Side-chain changes in a minibinder against an ABM domain-containing protein

The surface this binder covers is part strand and part helix, with loop residues alongside. It belongs to an ABM domain-containing protein from Mycobacteriales, and it offers hydrophobic side chains, exposed backbone groups and several charges.

Target sequence: MIAVIAEVRVKDGAESDFVAVVEALSRRVHEHEPGNLMYRLTRSPSETRQYKFIELYADGAALRAHGESPHFRASLDSMEGLLDGAPRIEYLDVVHLGE

Starting binder, 93 residues: SLRREALRIAFVGEQMKFFGVPEEEAEAQAKNVSAEDLENRIDHLLSMAGLMSKEAREEEVEKAVEFAKEQGSEEAAEILKEAHEEIERILFN

Predicted starting complex, target first:
């Protein structure tokens, strides 16, 4: 199981458009990606243009499938010009706590 | 193995060059990761680079390839080129 934190900064005034794009993307992830176990958009309470995607994938193949999906490709077009710089991507091992 | 090491170098190069991740952090991200997972992460990172312009992506791939060569890994450089070409075909046809 692989966790991903994807951090993005949204351009000033683009927040509503960005959230709408992510809402549509999230719905498609839930519909078409059985290997995605969580897909949540979060926002920093102190840096309101700073957003993080909190994602869980069953395995690396599921992670690759997300990046290659038609619904992700469509979101790239819709996000064009909404982001302020490159995203920052962190991969995390999921710690199994037992029980 | 030589392939896992090449994949590690390619992944580190992508994180540093595409996403501006400091080398120490990128190396830590690759530590104890299987060859299969490194390969899938490389492809995922290249897909995420699709948020950049085509010219910016091409420039950053060249930088990551040069990083791989500086690390002595022609195989890592080849992995990056092949993955980039495949992802461009899939995403932008």
């Amino acid at each position: 199981m692989i966790a991903v934190i994807a951090e993005v900064r949204v351009k000033d005034g683009a927040e509503s458009d960005f959230v709408a794009v992510v809402e549509a993307l999230s719905r498609r992830v839930h519909e078409h990606e059985p290997g995605n176990l969580m897909y949540r958009l979060t926002r920093s309470p102190s840096e309101t243009r700073q957003y993080k995607f909190i994602e869980l994938y069953a395995d690396g193949a599921a992670l690759r499938a997300h990046g290659e999906s038609p619904h992700f490709r469509a979101s790239l077009d819709s996000m064009e010009g909404l982001l302020d710089g490159a995203p920052r991507i962190e991969y995390l091992d999921v710690v199994h706590l037992g029980e | 193995s030589l392939r896992r090491e090449a994949l590690r170098i390619a992944f580190v190069g992508e994180q540093m060059k595409f996403f501006g991740v400091p080398e120490e952090e990128a190396e830590a991200q690759a530590k104890n990761v299987s060859a299969e997972d490194l390969e899938n992460r490389i492809d995922h990172l290249l897909s995420m680079a699709g948020l950049m312009s085509k010219e910016a992506r091409e420039e950053e791939v060249e930088k990551a390839v040069e990083f791989a060569k500086e690390q002595g890994s022609e195989e890592a450089a080849e992995i990056l080129k092949e993955a980039h070409e495949e992802i461009e075909r899939i995403l932008f046809n």

At the outset, the binder's first two helices meet the target strand that runs from Arg88 to Tyr91. Its third helix lies against that strand and the target's helical residues from Gly60 to Leu76, and its fifth reaches the target's Arg73.

Each candidate is made from the parent, the best design so far, and its changes are carried forward only if it ranks better. All structures and outcomes here are computed predictions about the interface, not measurements.

1. What happens when Val21, in a binder loop, changes to Met? The candidate ranks far better and becomes the parent. Valine only grazes the target's Arg88, whereas methionine lies against it. The longer, flexible side chain probably reaches the nonpolar stem of the arginine, and this appears to outweigh a lost hydrogen bond between the backbone of binder Ile90 and target Arg73.

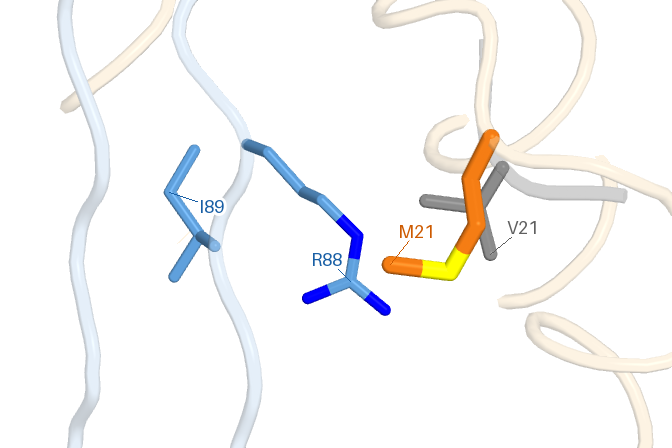
Val21 to Met near target Arg88 and Ile89, with the old side chain in gray, the new one in orange and target residues in blue. The close-ups each come from a single predicted structure, whose polar contacts are dashed; a bond that most other predictions lack is treated as absent in the text.

2. How does the third helix take Asn40 to Gly together with Asp43 to Lys? Predicted binding is much weaker. Asn40 rests on the target's Gly60, which glycine scarcely reaches. Asp43 forms a salt bridge with target Arg64, and lysine puts a positive charge there instead. Repulsion, lost packing and glycine's tendency to loosen a helix may all contribute.

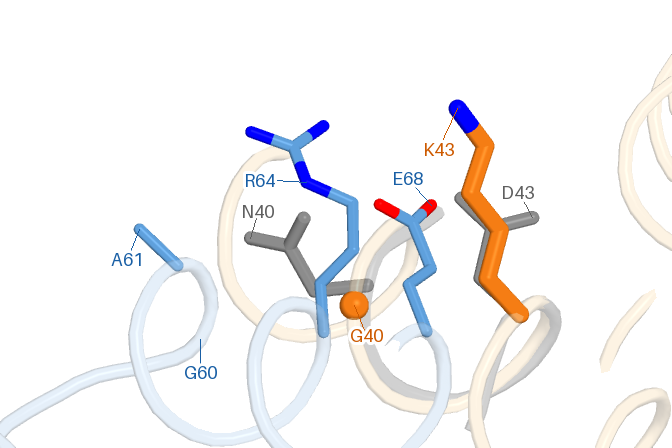
Asn40 to Gly and Asp43 to Lys, with target Gly60, Ala61, Arg64 and Glu68.

3. What follows from Asn40 to Asp and His44 to Trp in the same helix? The calculation strongly disfavors the pair. In the parent, His44 sits against the target's Leu63 and Tyr91 and hydrogen bonds to the tyrosine. The candidate cannot be placed reliably on the target, so its contacts are unknown. Tryptophan may be too bulky, though the new charge at binder position 40 could also matter.

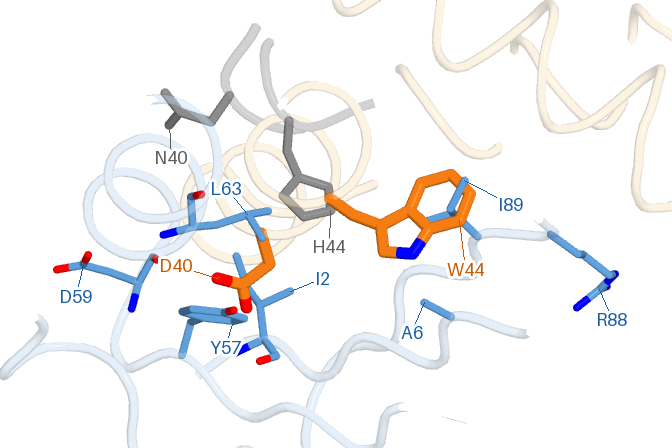
His44 to Trp and Asn40 to Asp, laid onto the parent's pose, with target residues including Tyr57, Asp59, Leu63 and Ile89.

4. What does Leu45 to Val, also in the third helix, do alone? It ranks worse. Leucine packs against the target's Ile89, while valine touches target Tyr91 instead and keeps the backbone hydrogen bond to it. Both side chains are hydrophobic, so the likely cost is valine's shorter reach, perhaps along with its poorer fit to a helix.

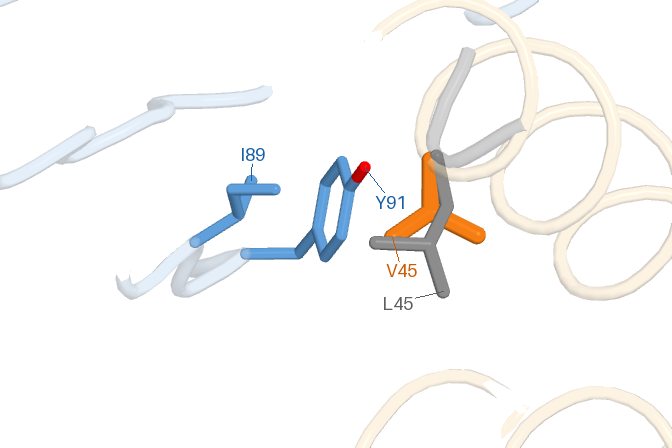
Leu45 to Val beside target Ile89 and Tyr91.

5. How do His44 to Phe and Ser47 to Tyr fare in the third helix? By the model, this candidate is far less likely to bind. No dependable bound arrangement emerges. Phenylalanine cannot make histidine's hydrogen bond to target Tyr91, and tyrosine may not fit where the small serine lies against target Gly67. Either change could be responsible.

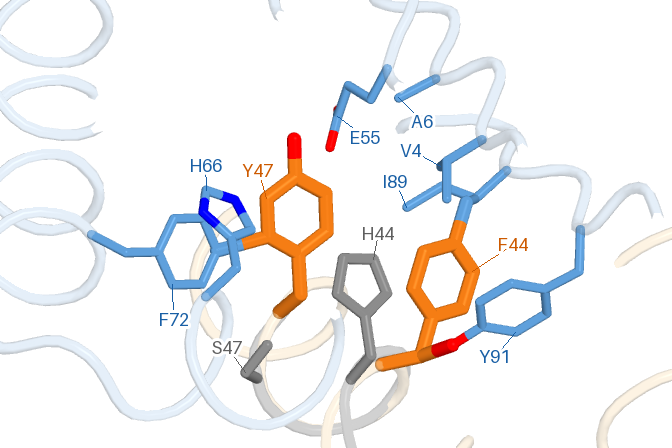
His44 to Phe and Ser47 to Tyr, with target residues including His66, Phe72, Ile89 and Tyr91.

6. What if Phe11 to Tyr, in the first helix, accompanies His44 to Tyr? Predicted binding is weaker. Binder position 11 stays against the target's Tyr91. Tyr44 adds contacts with target Val4 and Ile89, but its hydrogen bond goes to target Glu55 in place of Tyr91, and binder Arg41 loses its salt bridge to target Asp93. The extra packing apparently fails to make up for the rearranged polar contacts, though neither change is tested alone.

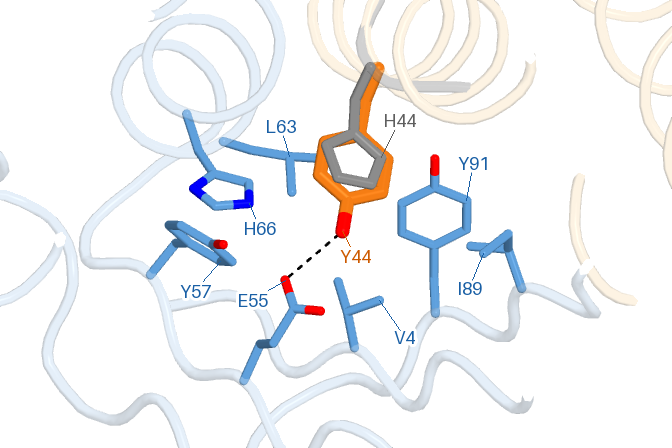
His44 to Tyr among target residues including Val4, Glu55, Leu63, Ile89 and Tyr91.

7. What comes of Met48 to Val in the third helix with Ile90 to Met in the fifth? The pair is favored by the calculation, and both changes pass into the parent. Val48 keeps the contact with target Phe72 but gives up target Ile89, while binder position 90 shifts from target Arg73 to Glu68. Binder Phe19 also leaves Ile89, and binder Arg41 loses its salt bridge. These contacts do not readily explain the gain.

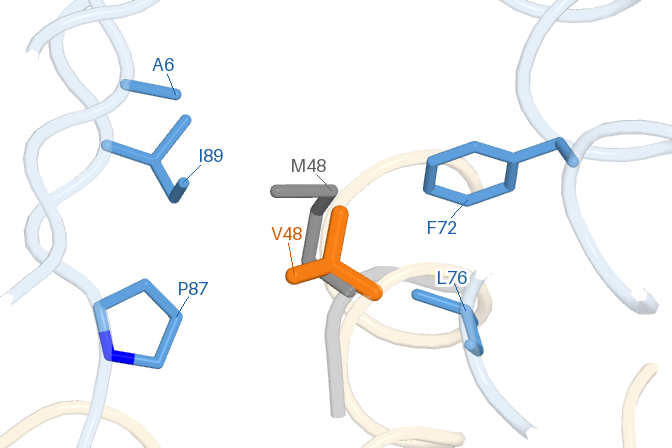
Met48 to Val, with target Ala6, Phe72, Leu76, Pro87 and Ile89.

8. Where does Met21 to Gln, combined with Phe67 to Tyr in the fourth helix, leave the design? It ranks far worse. Glutamine trades methionine's packing on target Arg88 for a hydrogen bond to the backbone of target Ile89, and binder Val48 slips off target Phe72. Binder position 67 has no lasting target contact in either form. Given the first candidate, losing methionine is the likelier cause, but an effect of tyrosine on the binder's fold remains possible.

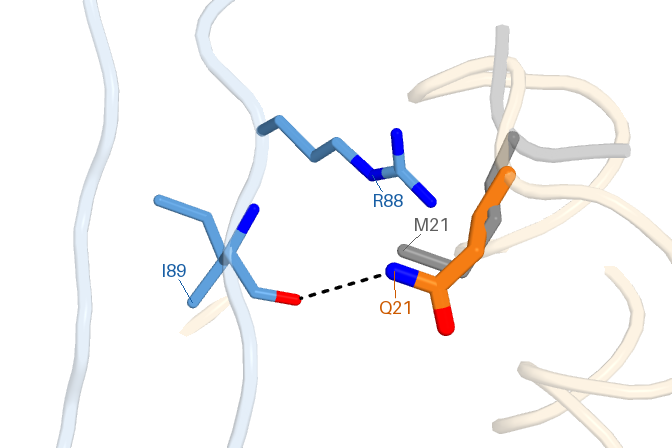
Met21 to Gln beside target Arg88 and Ile89.

9. What is the effect of Arg41 to Val and Leu51 to Val, both in the third helix? Together they are predicted to be very harmful. Binder position 41 still touches the target's Tyr91. Leu51 spans a hydrophobic patch made of target Leu76, Met79, Leu83 and Pro87, but valine reaches only Leu83 and Pro87. Poorer coverage may be compounded by valine's branch next to the backbone, which helices accommodate poorly.

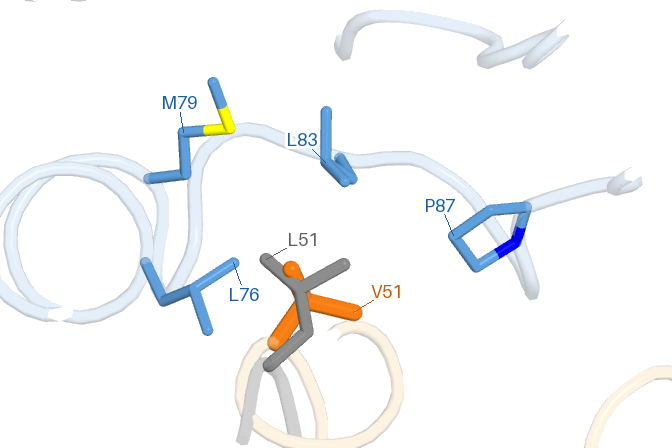
Leu51 to Val, with target Leu76, Met79, Leu83 and Pro87.

10. How does Val48 to Ala compare with the parent? By the model, it is less likely to bind. Valine rests on the target's Phe72, whereas alanine only brushes that ring and target Ile89. A lone methyl group seems too small for this hydrophobic spot, even though binder Phe19 and Arg41 regain their contacts with target Ile89 and Asp93, respectively.

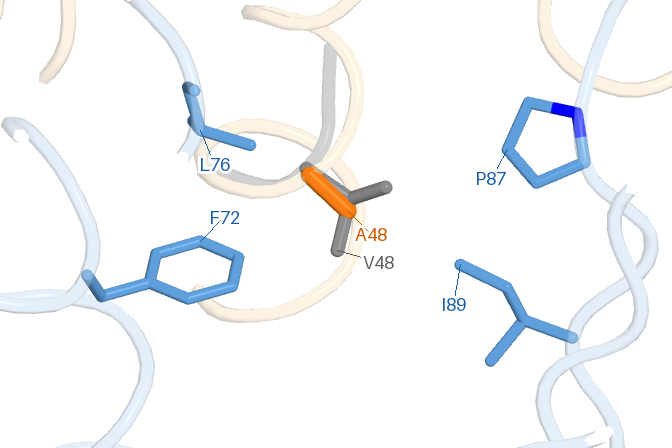
Val48 to Ala, with target Phe72, Leu76, Pro87 and Ile89.

11. What about Gln15 to Met in the first helix plus Leu45 to Tyr in the third? Predicted binding is far weaker. In the parent, Gln15 hydrogen bonds to the backbone of target Ile89, and Leu45 nestles against target Ile89 and Tyr91. The candidate's placement is too uncertain to show new contacts. Methionine cannot supply that hydrogen bond, and tyrosine may crowd the strand, so both are plausible causes.

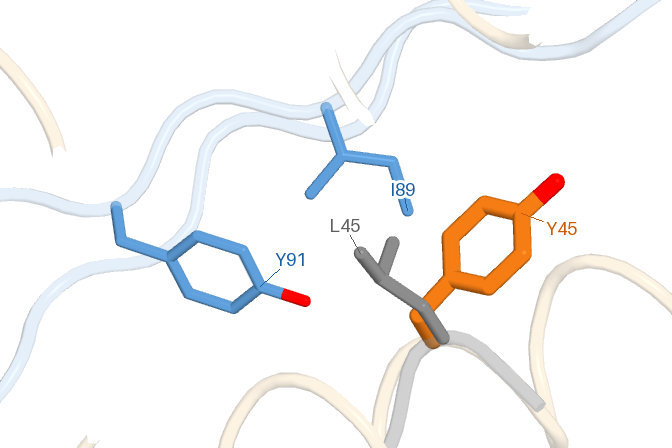
Leu45 to Tyr beside target Ile89 and Tyr91.

12. How does the second helix respond to Glu25 to Gln and Gln29 to His? The candidate is heavily disfavored by the calculation. Neutral Gln25 loses the salt bridge to target Arg88, while His29 still lies against target Glu90. Among other shifts, binder Met21 also comes away from Arg88. A looser hold on that arginine is a reasonable explanation, although the histidine may share the blame.

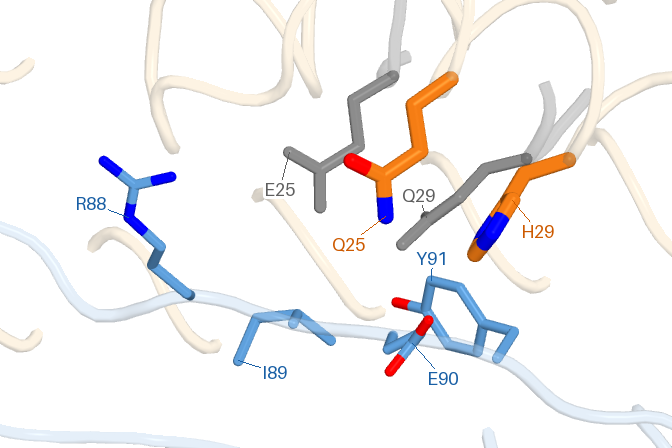
Glu25 to Gln and Gln29 to His along target Arg88, Ile89, Glu90 and Tyr91.

13. What does Arg41 to Ile do by itself? The change is predicted to be harmful. Both side chains touch the target's Tyr91, and contacts are even gained elsewhere, including a salt bridge from binder Glu86 to target Arg64. The contacts therefore leave the result unexplained. One possibility is that isoleucine, branched next to the backbone like valine, suits this helical position poorly.

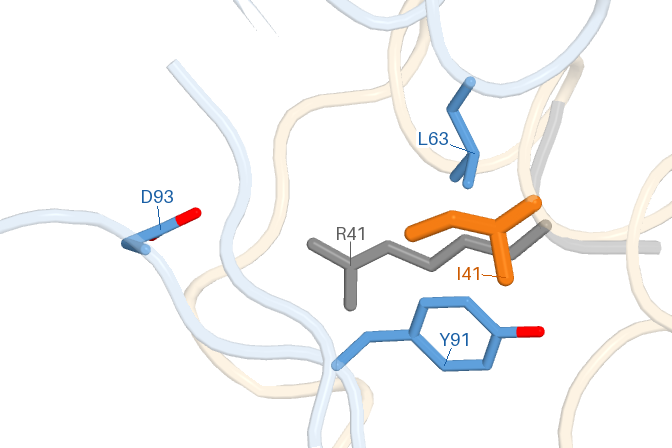
Arg41 to Ile, with target Leu63, Tyr91 and Asp93.

14. What results from Leu91 to Phe in the binder's fifth helix? The candidate ranks worse. Phenylalanine keeps leucine's contacts with target Glu68 and Arg73 and adds target Gly67, but the backbone hydrogen bond to Arg73 moves to binder Met90. The rigid ring may displace the end of the helix, though the contacts show no clear penalty.

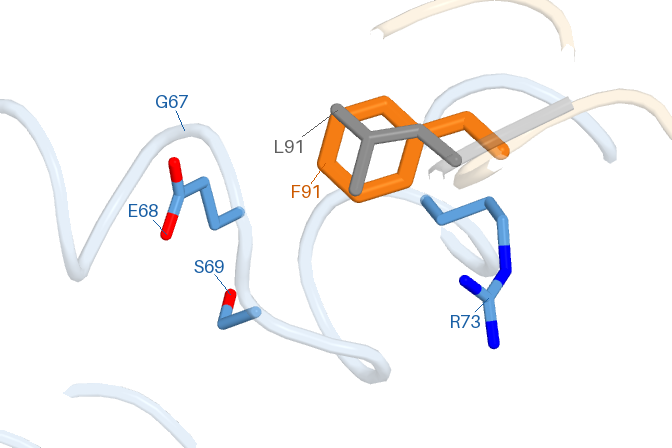
Leu91 to Phe, with target Gly67, Glu68, Ser69 and Arg73.

15. How do Glu14 to Val in the first helix and Asp43 to Met in the third fare together? Predicted binding is stronger, and this candidate becomes the parent. Asp43 by now hardly meets the target's Arg64, whereas methionine packs against it. Salt bridges also form from binder Glu86 to Arg64 and from binder Arg41 to target Asp93. Binder position 14 makes no consistent target contact, which points toward methionine as the contributor without establishing it.

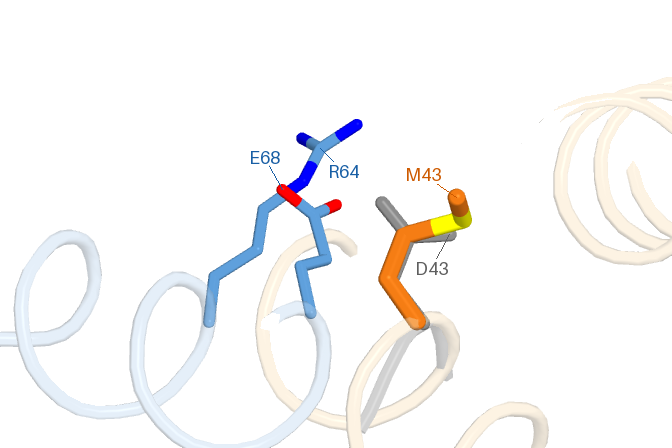
Asp43 to Met beside target Arg64 and Glu68.

16. What happens with Glu25 to Asp in the second helix? The change is predicted to be harmless, ranking about level with the parent, which stays. The shorter acid keeps the salt bridge to target Arg88, suggesting that charge matters more here than length. Elsewhere, binder Phe19 gains contact with target Ile89, while binder Ser47 loses its hydrogen bond to the backbone of target Gly67.

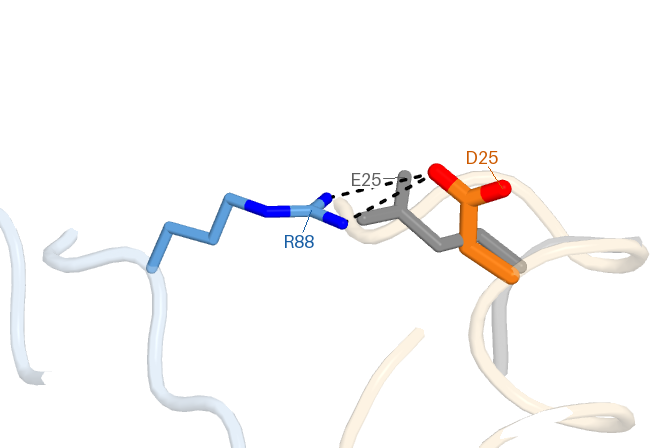
Glu25 to Asp beside target Arg88.

17. What follows from Arg41 to Met together with Met90 to Ile? The candidate ranks about the same and is not carried forward. Met41 gives up the salt bridge to target Asp93, but it stays on target Tyr91, hydrogen bonds to it through its own backbone and reaches target Ile2. Either residue at binder position 90 touches target Glu68. Both changes may be tolerated, or their effects may cancel.

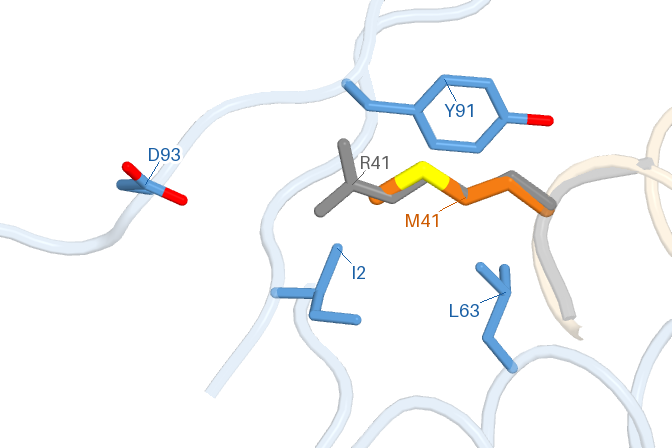
Arg41 to Met, with target Ile2, Leu63, Tyr91 and Asp93.

The best design overall is candidate 15, which ranks far better than the start and has a confidently predicted interface. It carries Glu14 to Val, Val21 to Met, Asp43 to Met, Met48 to Val and Ile90 to Met.

Final sequence: SLRREALRIAFVGVQMKFFGMPEEEAEAQAKNVSAEDLENRIMHLLSVAGLMSKEAREEEVEKAVEFAKEQGSEEAAEILKEAHEEIERMLFN

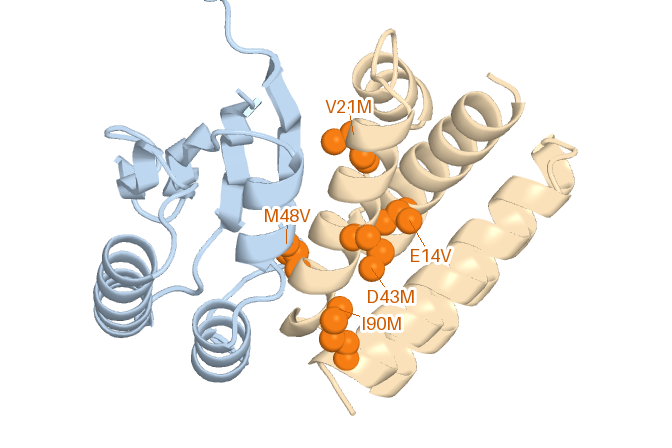
The whole final complex, with the target in pale blue, the binder in pale orange and the side chains that differ from the start as orange spheres.

Along the target's strand, the predictions favor nonpolar packing combined with well-placed polar groups. The clearest preference is for methionine at binder position 21, against target Arg88, with an acid of either length at position 25 to pair with that arginine. Binder Phe11, Phe19 and Leu45 cover target Pro87, Ile89 and Tyr91, while binder Gln15 and Gln29 hydrogen bond to the strand's backbone. Binder position 41 appears to prefer a long side chain unbranched near the backbone, such as arginine or methionine.

On the helical side, the predictions favor binder Leu51 across the hydrophobic patch, something larger than alanine at position 48, and leucine over phenylalanine at position 91. With support only from paired changes, they also favor binder Asn40, Met43 against target Arg64, His44 bonded to target Tyr91, and a small residue at position 47. They argue against shortening the binder's hydrophobic side chains until they lose their partners and, less certainly, against larger rings at positions 44, 45 and 47 or a positive charge facing the target's Arg64.